# Editing a nanobody against a putative addiction module antidote protein

The target is a putative addiction module antidote protein from a Dependentiae bacterium.

Target sequence: MTRKKRAYRNLQELIADNVQDPQEAAAYLKAALEDEDERVFLLALRDVLEARGGGISDLAQSTGLNKQNLYRMLSKKGNPRLTSLKMVLHSIGFEMDIKPLKK

Starting nanobody, numbered sequentially along the chain: QVQLQESGGGLVQAGGSLRLSCAASGYPISKMIMGWYRQAPGKEREFVAAILAGDYTNYADSVKGRFTISRDNAKNTVYLQMNSLKPEDTAVYYCAAGSLANFSEQYWGQGTQVTVSS

Modelled complex:
Amino acid sequence: MTRKKRAYRNLQELIADNVQDPQEAAAYLKAALEDEDERVFLLALRDVLEARGGGISDLAQSTGLNKQNLYRMLSKKGNPRLTSLKMVLHSIGFEMDIKPLKK
Amino acid sequence: QVQLQESGGGLVQAGGSLRLSCAASGYPISKMIMGWYRQAPGKEREFVAAILAGDYTNYADSVKGRFTISRDNAKNTVYLQMNSLKPEDTAVYYCAAGSLANFSEQYWGQGTQVTVSS
């Protein structure tokens, strides 16, 4: 039974709730990936991972990866290997898709 | 450290349009989640719209199709285009900013009054 309600939700809480829907999570990650700064995508991926259930801790347990390494990989100084990025995406139900540039 | 200043509010007849602006200083809005909230007299403040990295947008159901959030990163300014205004849209509108890197930080402007007469 949940009875708590704030007067309003902040922006981050709204995003966390919205990304429970896989379509909204994909849209959020796609928008972040389009930023010129690739670190925006890594931070958005961390946010989605943290918002959807078990977060980084659950991913570390299920993959055997070190929790601190996952935080470092998804930080502003992170540079994940492609295989690690695929693993994170698959853990939250996503995969990469390649589309040709139109211009 | 982030300062937000809204403008563009006013009195408008039902069915009319207004465009709100939110000028930001102290940090690039390109690295923040930007949004609009509103508070009508006697009611709780409620979410209206947000614009995220990559210009993905999110809207409250009550404003979808009528309101459009956008931004100009070069001017460090966020906009809310409000069309087909209804008397129930009457409220003080607040610009809000939140960091992608820190969910606990959210900044507010002073608010701008929008009044929609029937």
């Amino acid at each position: 039974m949940t009875r708590k309600k704030r007067a309003y939700r902040n922006l981050q809480e709204l995003i966390a709730d919205n990304v429970q829907d896989p379509q909204e999570a994909a849209a959020y990650l796609k928008a972040a990936l389009e930023d010129e700064d690739e670190r925006v995508f890594l931070l958005a991926l961390r946010d989605v991972l943290e918002a959807r259930g078990g977060g980084i801790s659950d991913l570390a347990q299920s993959t055997g990866l070190n929790k601190q390494n996952l935080y470092r990989m998804l930080s502003k100084k992170g540079n994940p290997r492609l295989t690690s990025l695929k693993m994170v995406l698959h853990s939250i139900g996503f995969e990469m898709d390649i589309k040709p540039l139109k211009k | 450290q982030v300062q937000l200043q809204e403008s563009g509010g006013g009195l408008v007849q039902a069915g009319g349009s207004l465009r709100l602006s939110c000028a930001a200083s102290g940090y690039p809005i390109s690295k923040m989640i930007m949004g609009w909230y509103r508070q009508a007299p006697g009611k709780e403040r409620e979410f209206v719209a947000a614009i995220l990295a990559g210009d993905y947008t999110n809207y409250a159901d009550s404003v979808k199709g009528r309101f459009t959030i956008s931004r100009d990163n070069a001017k460090n300014t966020v906009y809310l285009q409000m069309n087909s205004l209804k008397p129930e849209d009457t409220a003080v509108y607040y610009c809000a900013a939140g960091s992608l890197a820190n969910f606990s930080e959210q900044y507010w402007g002073q608010g701008t009054q929008v009044t929609v007469s029937s």

All structures and outcomes here are computed predictions, and real binding may differ.

Trial 1. The edits L52->T in CDR2 and E105->G in CDR3 leave predicted binding unchanged. Leucine rests against the target's I15 and Y28, while the smaller, more polar threonine keeps only Y28. Position 105 makes no lasting contact either way. New contacts with target Q12 elsewhere may offset the loss. The starting design remains the current lead.

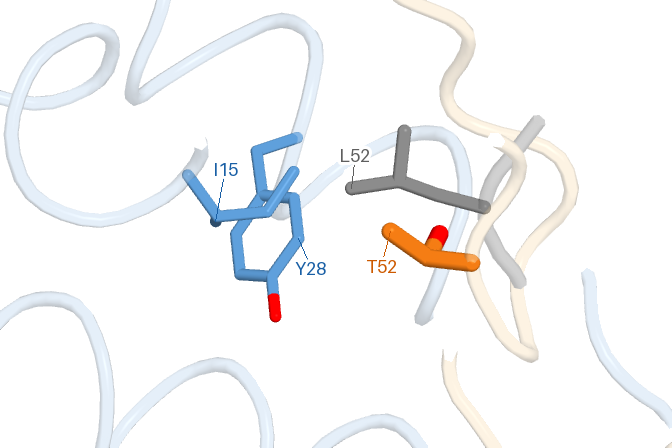
L52->T beside target I15 and Y28, with the old side chain gray, the new one orange and target residues blue. Only one of the repeated predictions is pictured each time, with dashes for its possible hydrogen bonds; some don't hold up in repeat predictions, and the text doesn't count them.

Trial 2. Together, G35->L in CDR1 and A97->V in CDR3 are predicted to be severely damaging. Both original residues graze the target's L11, and the variant has no reliable bound arrangement. There may be too little room here for branched side chains, though either edit could be responsible.

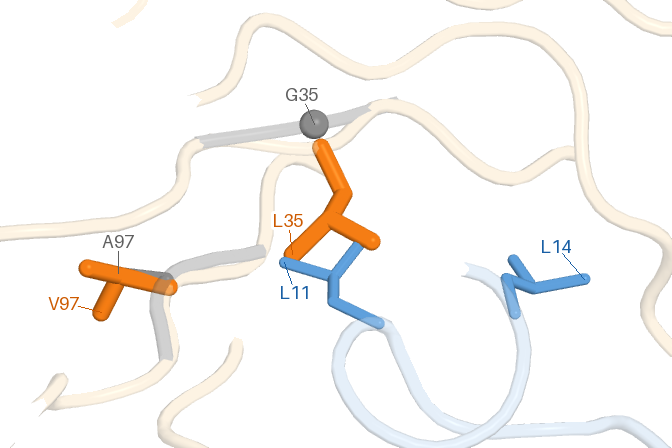
G35->L and A97->V near target L11 and L14, with the variant laid onto the earlier pose.

Trial 3. Y56->S in CDR2 and N102->D in CDR3 are predicted to be tolerated, without benefit. Serine, which also bears a hydroxyl, preserves tyrosine's hydrogen bond to target E24 but gives up its contact with A27. Neither residue at 102 engages the target steadily. The current lead stays.

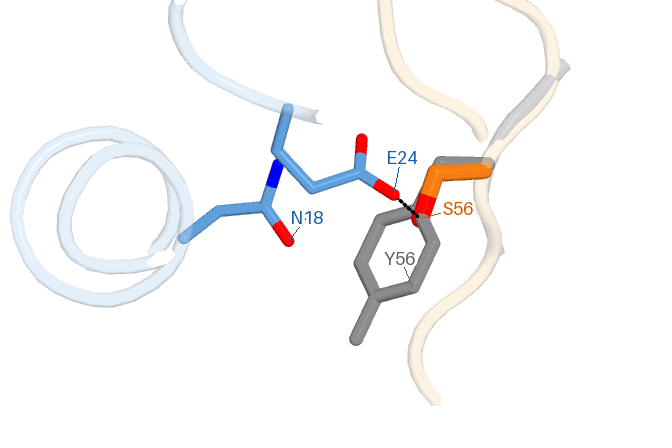
Y56->S near target N18 and E24, with the old binder laid onto the new pose.

Trial 4. With G54->S in CDR2 and F103->S in CDR3, predicted binding is essentially unchanged. Position 54 only skims the target in either form. Serine at 103 still touches target Q12 but loses the backbone hydrogen bond to it and the contact with D47. An aromatic ring beside that acidic residue may have contributed little. Neither edit is kept.

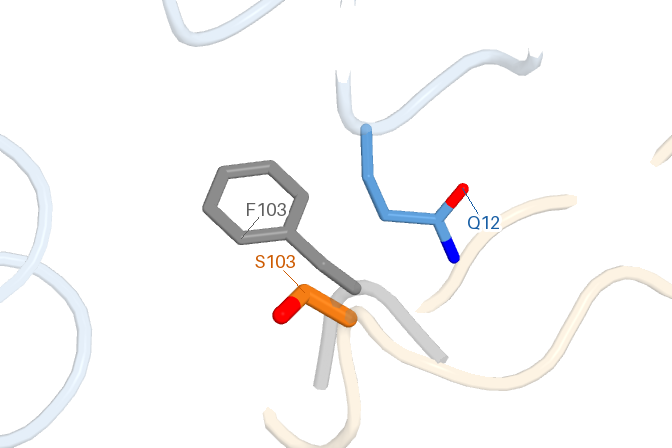
F103->S beside target Q12, with the old binder laid onto the new pose.

Trial 5. Pairing Y56->S with F103->K is predicted to boost binding. Lysine retains phenylalanine's contacts with target Q12 and forms a salt bridge with D47, plausibly a better use of that negative charge. Serine lies against target E24 and keeps the hydrogen bond to it. Neither edit is tested alone, and both enter the current lead.

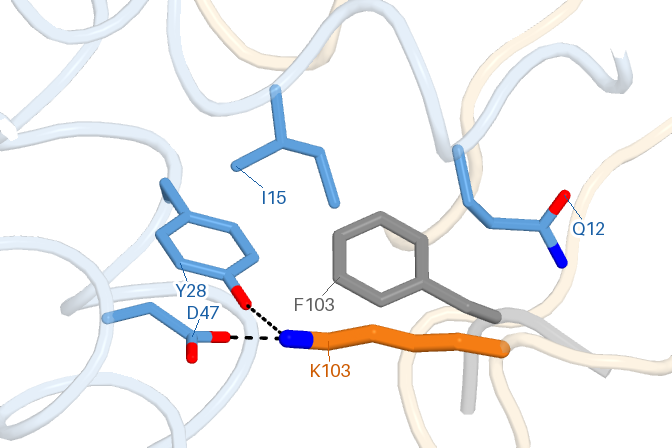
F103->K among target Q12, I15, Y28 and D47, with the old binder laid onto the new pose.

Trial 6. The CDR3 edits L100->M and A101->L improve predicted binding. Where leucine at 100 meets only target Y28, flexible methionine also reaches A32 and V40. Alanine at 101 hardly reaches target V40, whereas leucine settles against R39 and V40, with a backbone hydrogen bond to K76. Fuller coverage of this largely nonpolar patch probably helps, and both edits are carried forward.

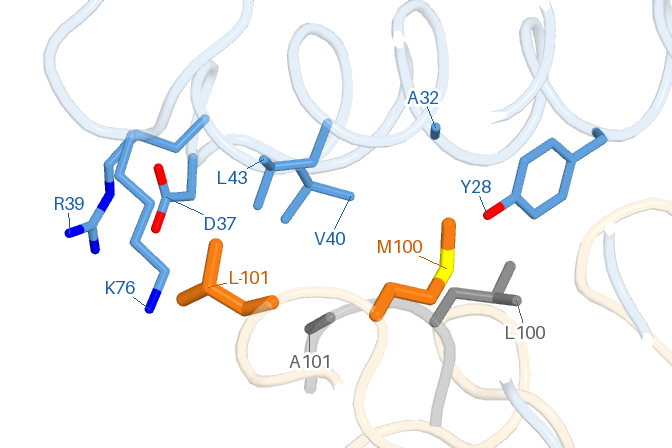
L100->M and A101->L with target residues including Y28, A32, R39, V40 and K76.

Trial 7. G35->L combined with G54->D sharply reduces predicted binding. The binder's G35 lies close to target L11 and its G54 close to target A27, Y28 and A31, but the variant cannot be placed with confidence. Sharing G35->L with trial 2 makes crowding at 35 a suspect, although a charge at 54 could also hurt.

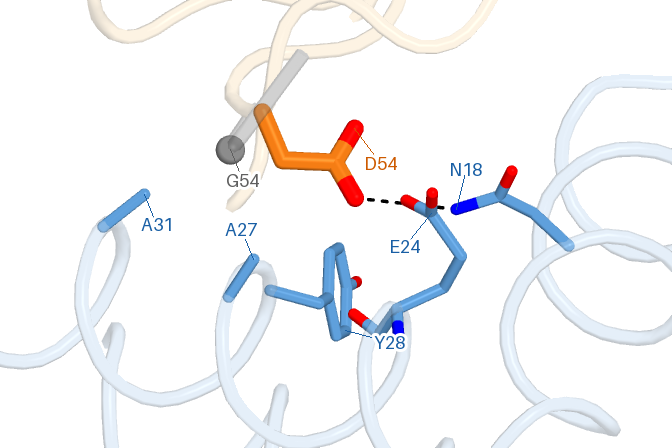
G54->D near target N18, E24, A27, Y28 and A31.

Trial 8. M32->L in CDR1 and A53->L in CDR2 are predicted to be advantageous. Position 32 has no stable target contact before or after. Leucine at 53 extends alanine's contact with target Y28 to A32, and the binder's M100 gains target A44. Added hydrophobic packing is a likely explanation, though an indirect effect from position 32 is possible. The current lead takes both edits.

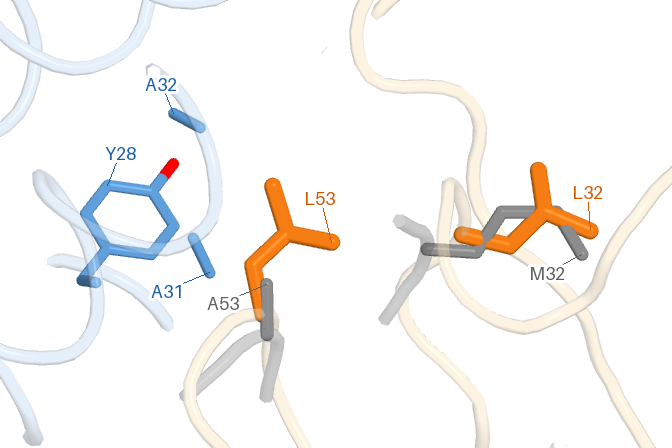
A53->L and M32->L, shown with target Y28, A31 and A32.

Trial 9. K31->E in CDR1 and A96->T in CDR3 are predicted to diminish binding greatly. Lysine forms salt bridges with the target's D35 and E36; glutamate loses both and is presumably repelled by this acidic loop. Position 96 only brushes target L11 in either form, so the charge reversal is the more evident suspect. Both edits are dropped.

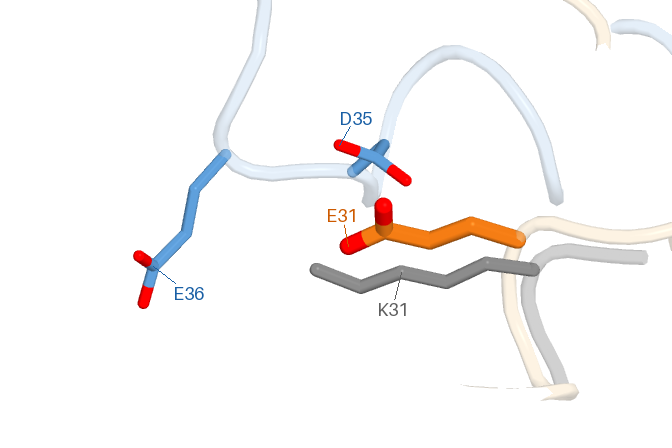
K31->E beside target D35 and E36.

Trial 10. After L52->V and S56->A in CDR2, predicted binding is reduced. In the current lead, L52 sits against target I15 and N18, which the shorter valine scarcely reaches. Alanine at 56 touches target N18 and E24 but has no hydroxyl to keep serine's hydrogen bond to N18. Either loss could matter, and neither edit is retained.

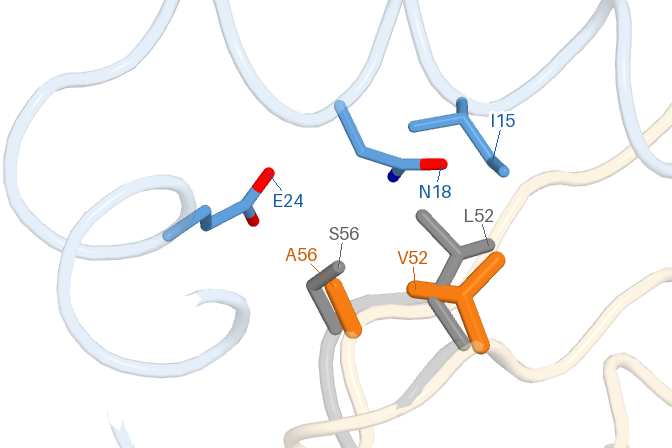
S56->A and L52->V near target I15, N18 and E24.

Trial 11. Restoring tyrosine through S56->Y, alongside E105->D, is predicted to be damaging. Tyrosine contacts target E24 and A27 but forfeits serine's hydrogen bond to N18. Position 105 keeps its backbone hydrogen bond to target Q12 with either acid. Serine may suit the current lead better, though trial 3 shows no such preference in the starting design. The pair is discarded.

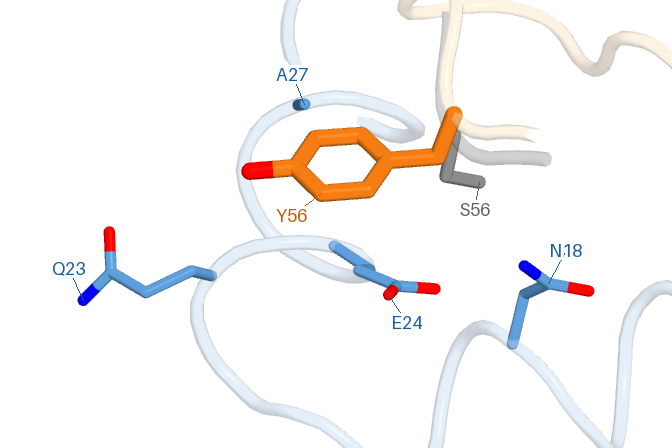
S56->Y among target N18, Q23, E24 and A27.

Trial 12. I33->V in CDR1 and G98->P in CDR3 bring a large reduction in predicted binding. Isoleucine spans target L11, Q12 and I15, and valine loses Q12. Proline presses on target L11, which glycine only grazes, but its rigid ring may distort the loop. A salt bridge to target E36 and a hydrogen bond to N18 also disappear elsewhere. The current lead stands.

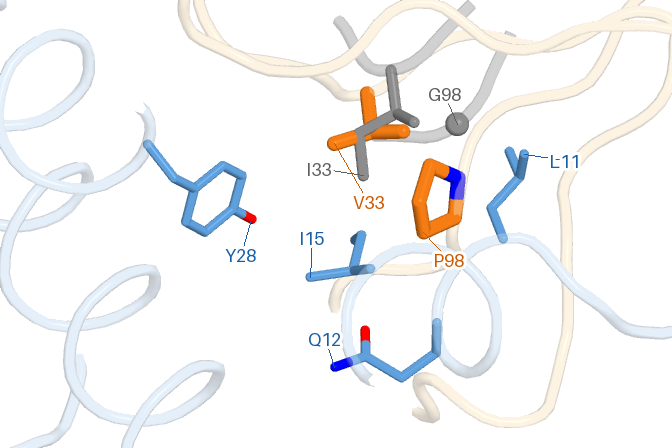
I33->V and G98->P with target L11, Q12, I15 and Y28.

Trial 13. Two aromatic edits, L52->Y and L101->F, are predicted to diminish binding strongly. Tyrosine adds target L14 to the contacts with I15 and N18. Phenylalanine keeps target V40 and gains R39 and L43, but loses K76 and its hydrogen bond. That loss, or a poor fit of the bulky rings, may outweigh the extra contacts. Neither edit is adopted.

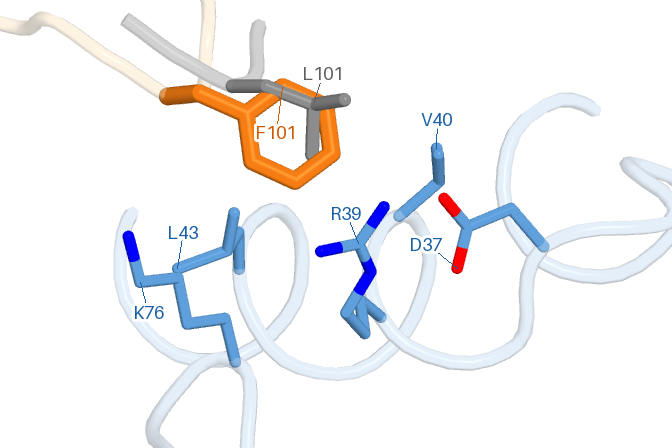
L101->F among target D37, R39, V40, L43 and K76.

Trial 14. With L101->A and S104->R in CDR3, predicted binding is reduced. Alanine surrenders leucine's contacts with target V40 and K76, and the neighbouring M100 loses target Y28. Arginine only brushes target Q12, where serine has no steady contact, so it seems to offer little compensation. The current lead is retained.

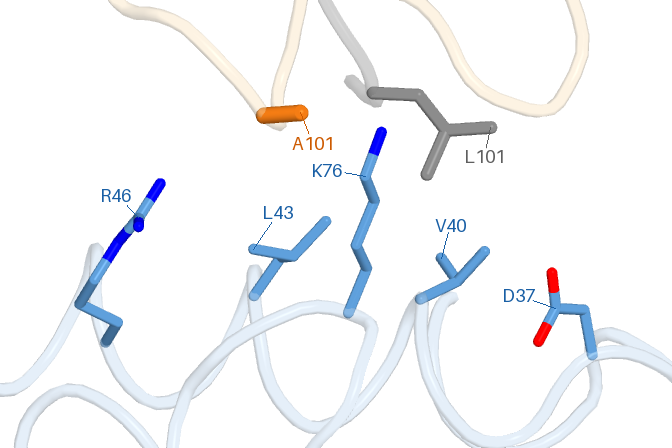
L101->A near target D37, V40, L43, R46 and K76.

Trial 15. S56->Y together with K103->L is predicted to be highly damaging. Tyrosine again loses the hydrogen bond to target N18. Leucine touches target Q12 and I15 but cannot form the D47 salt bridge, and backbone hydrogen bonds from binder positions 103 and 105 to Q12 vanish. The steeper fall than in trial 11 suggests that lysine matters. Both edits are set aside.

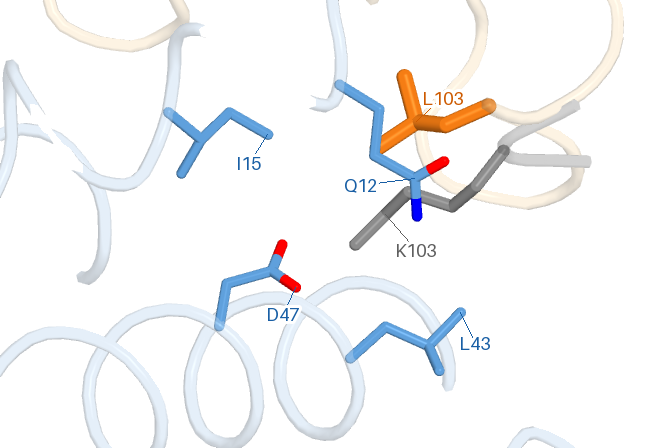
K103->L among target Q12, I15, L43 and D47.

Trial 16. The CDR2 edits G54->N and N58->H greatly reduce predicted binding. Unlike glycine, asparagine at 54 hydrogen-bonds to target N18 and E24 and lies firmly against A27 and Y28. However, histidine at 58 touches target N18 without the former hydrogen bond, and the binder's L52, L53 and S56 each lose packing. Filling the space at 54 may displace the loop. Neither edit is kept.

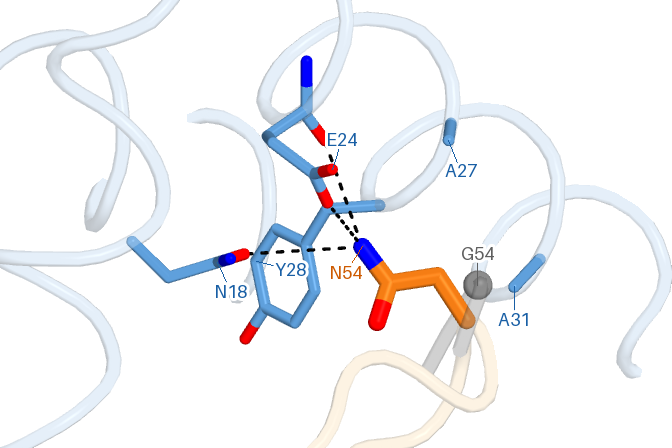
G54->N among target N18, E24, A27, Y28 and A31.

The best design overall comes from trial 8 and is predicted to bind far better than the start, with a confidently modelled interface. It carries M32->L, A53->L, Y56->S, L100->M, A101->L and F103->K.

Final sequence: QVQLQESGGGLVQAGGSLRLSCAASGYPISKLIMGWYRQAPGKEREFVAAILLGDSTNYADSVKGRFTISRDNAKNTVYLQMNSLKPEDTAVYYCAAGSMLNKSEQYWGQGTQVTVSS

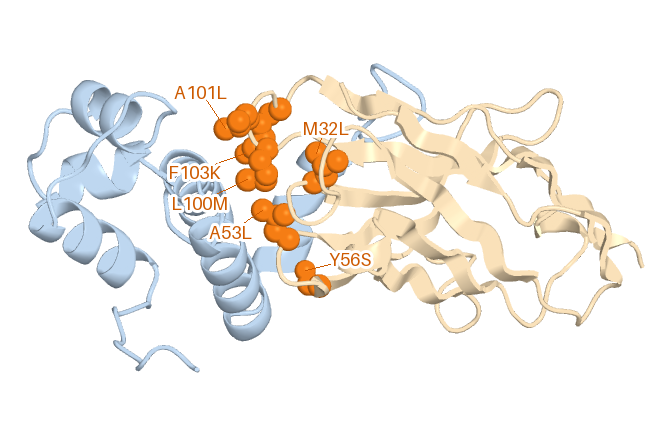
The final complex, with the target pale blue, the binder pale orange and side chains that differ from the start as orange spheres.

For this target, the predictions favor a hydrophobic centre with well-sized side chains. The binder's I33 and L52 cover the target helix around L11 and I15, while its L53, M100 and L101 cover the patch formed by target Y28, A32, V40 and A44. Framework residues Y37, E44, R45, F47 and W108, along with Q106 in CDR3, hold the target stretch from A7 to L14, though no trial tests them.

Around that centre, the predictions favor positive charges at binder positions 31 and 103, facing target D35, E36 and D47. Compact polar side chains at 56 and 58 suit target N18, and the CDR3 backbone hydrogen-bonds to target Q12. Because the edits come in pairs, the cautions are inferences: avoid enlarging binder positions 35, 97 and 98 near target L11, going beyond serine's size at 54, removing either lysine, shortening I33, or replacing the leucines at 52 and 101 with smaller or aromatic residues.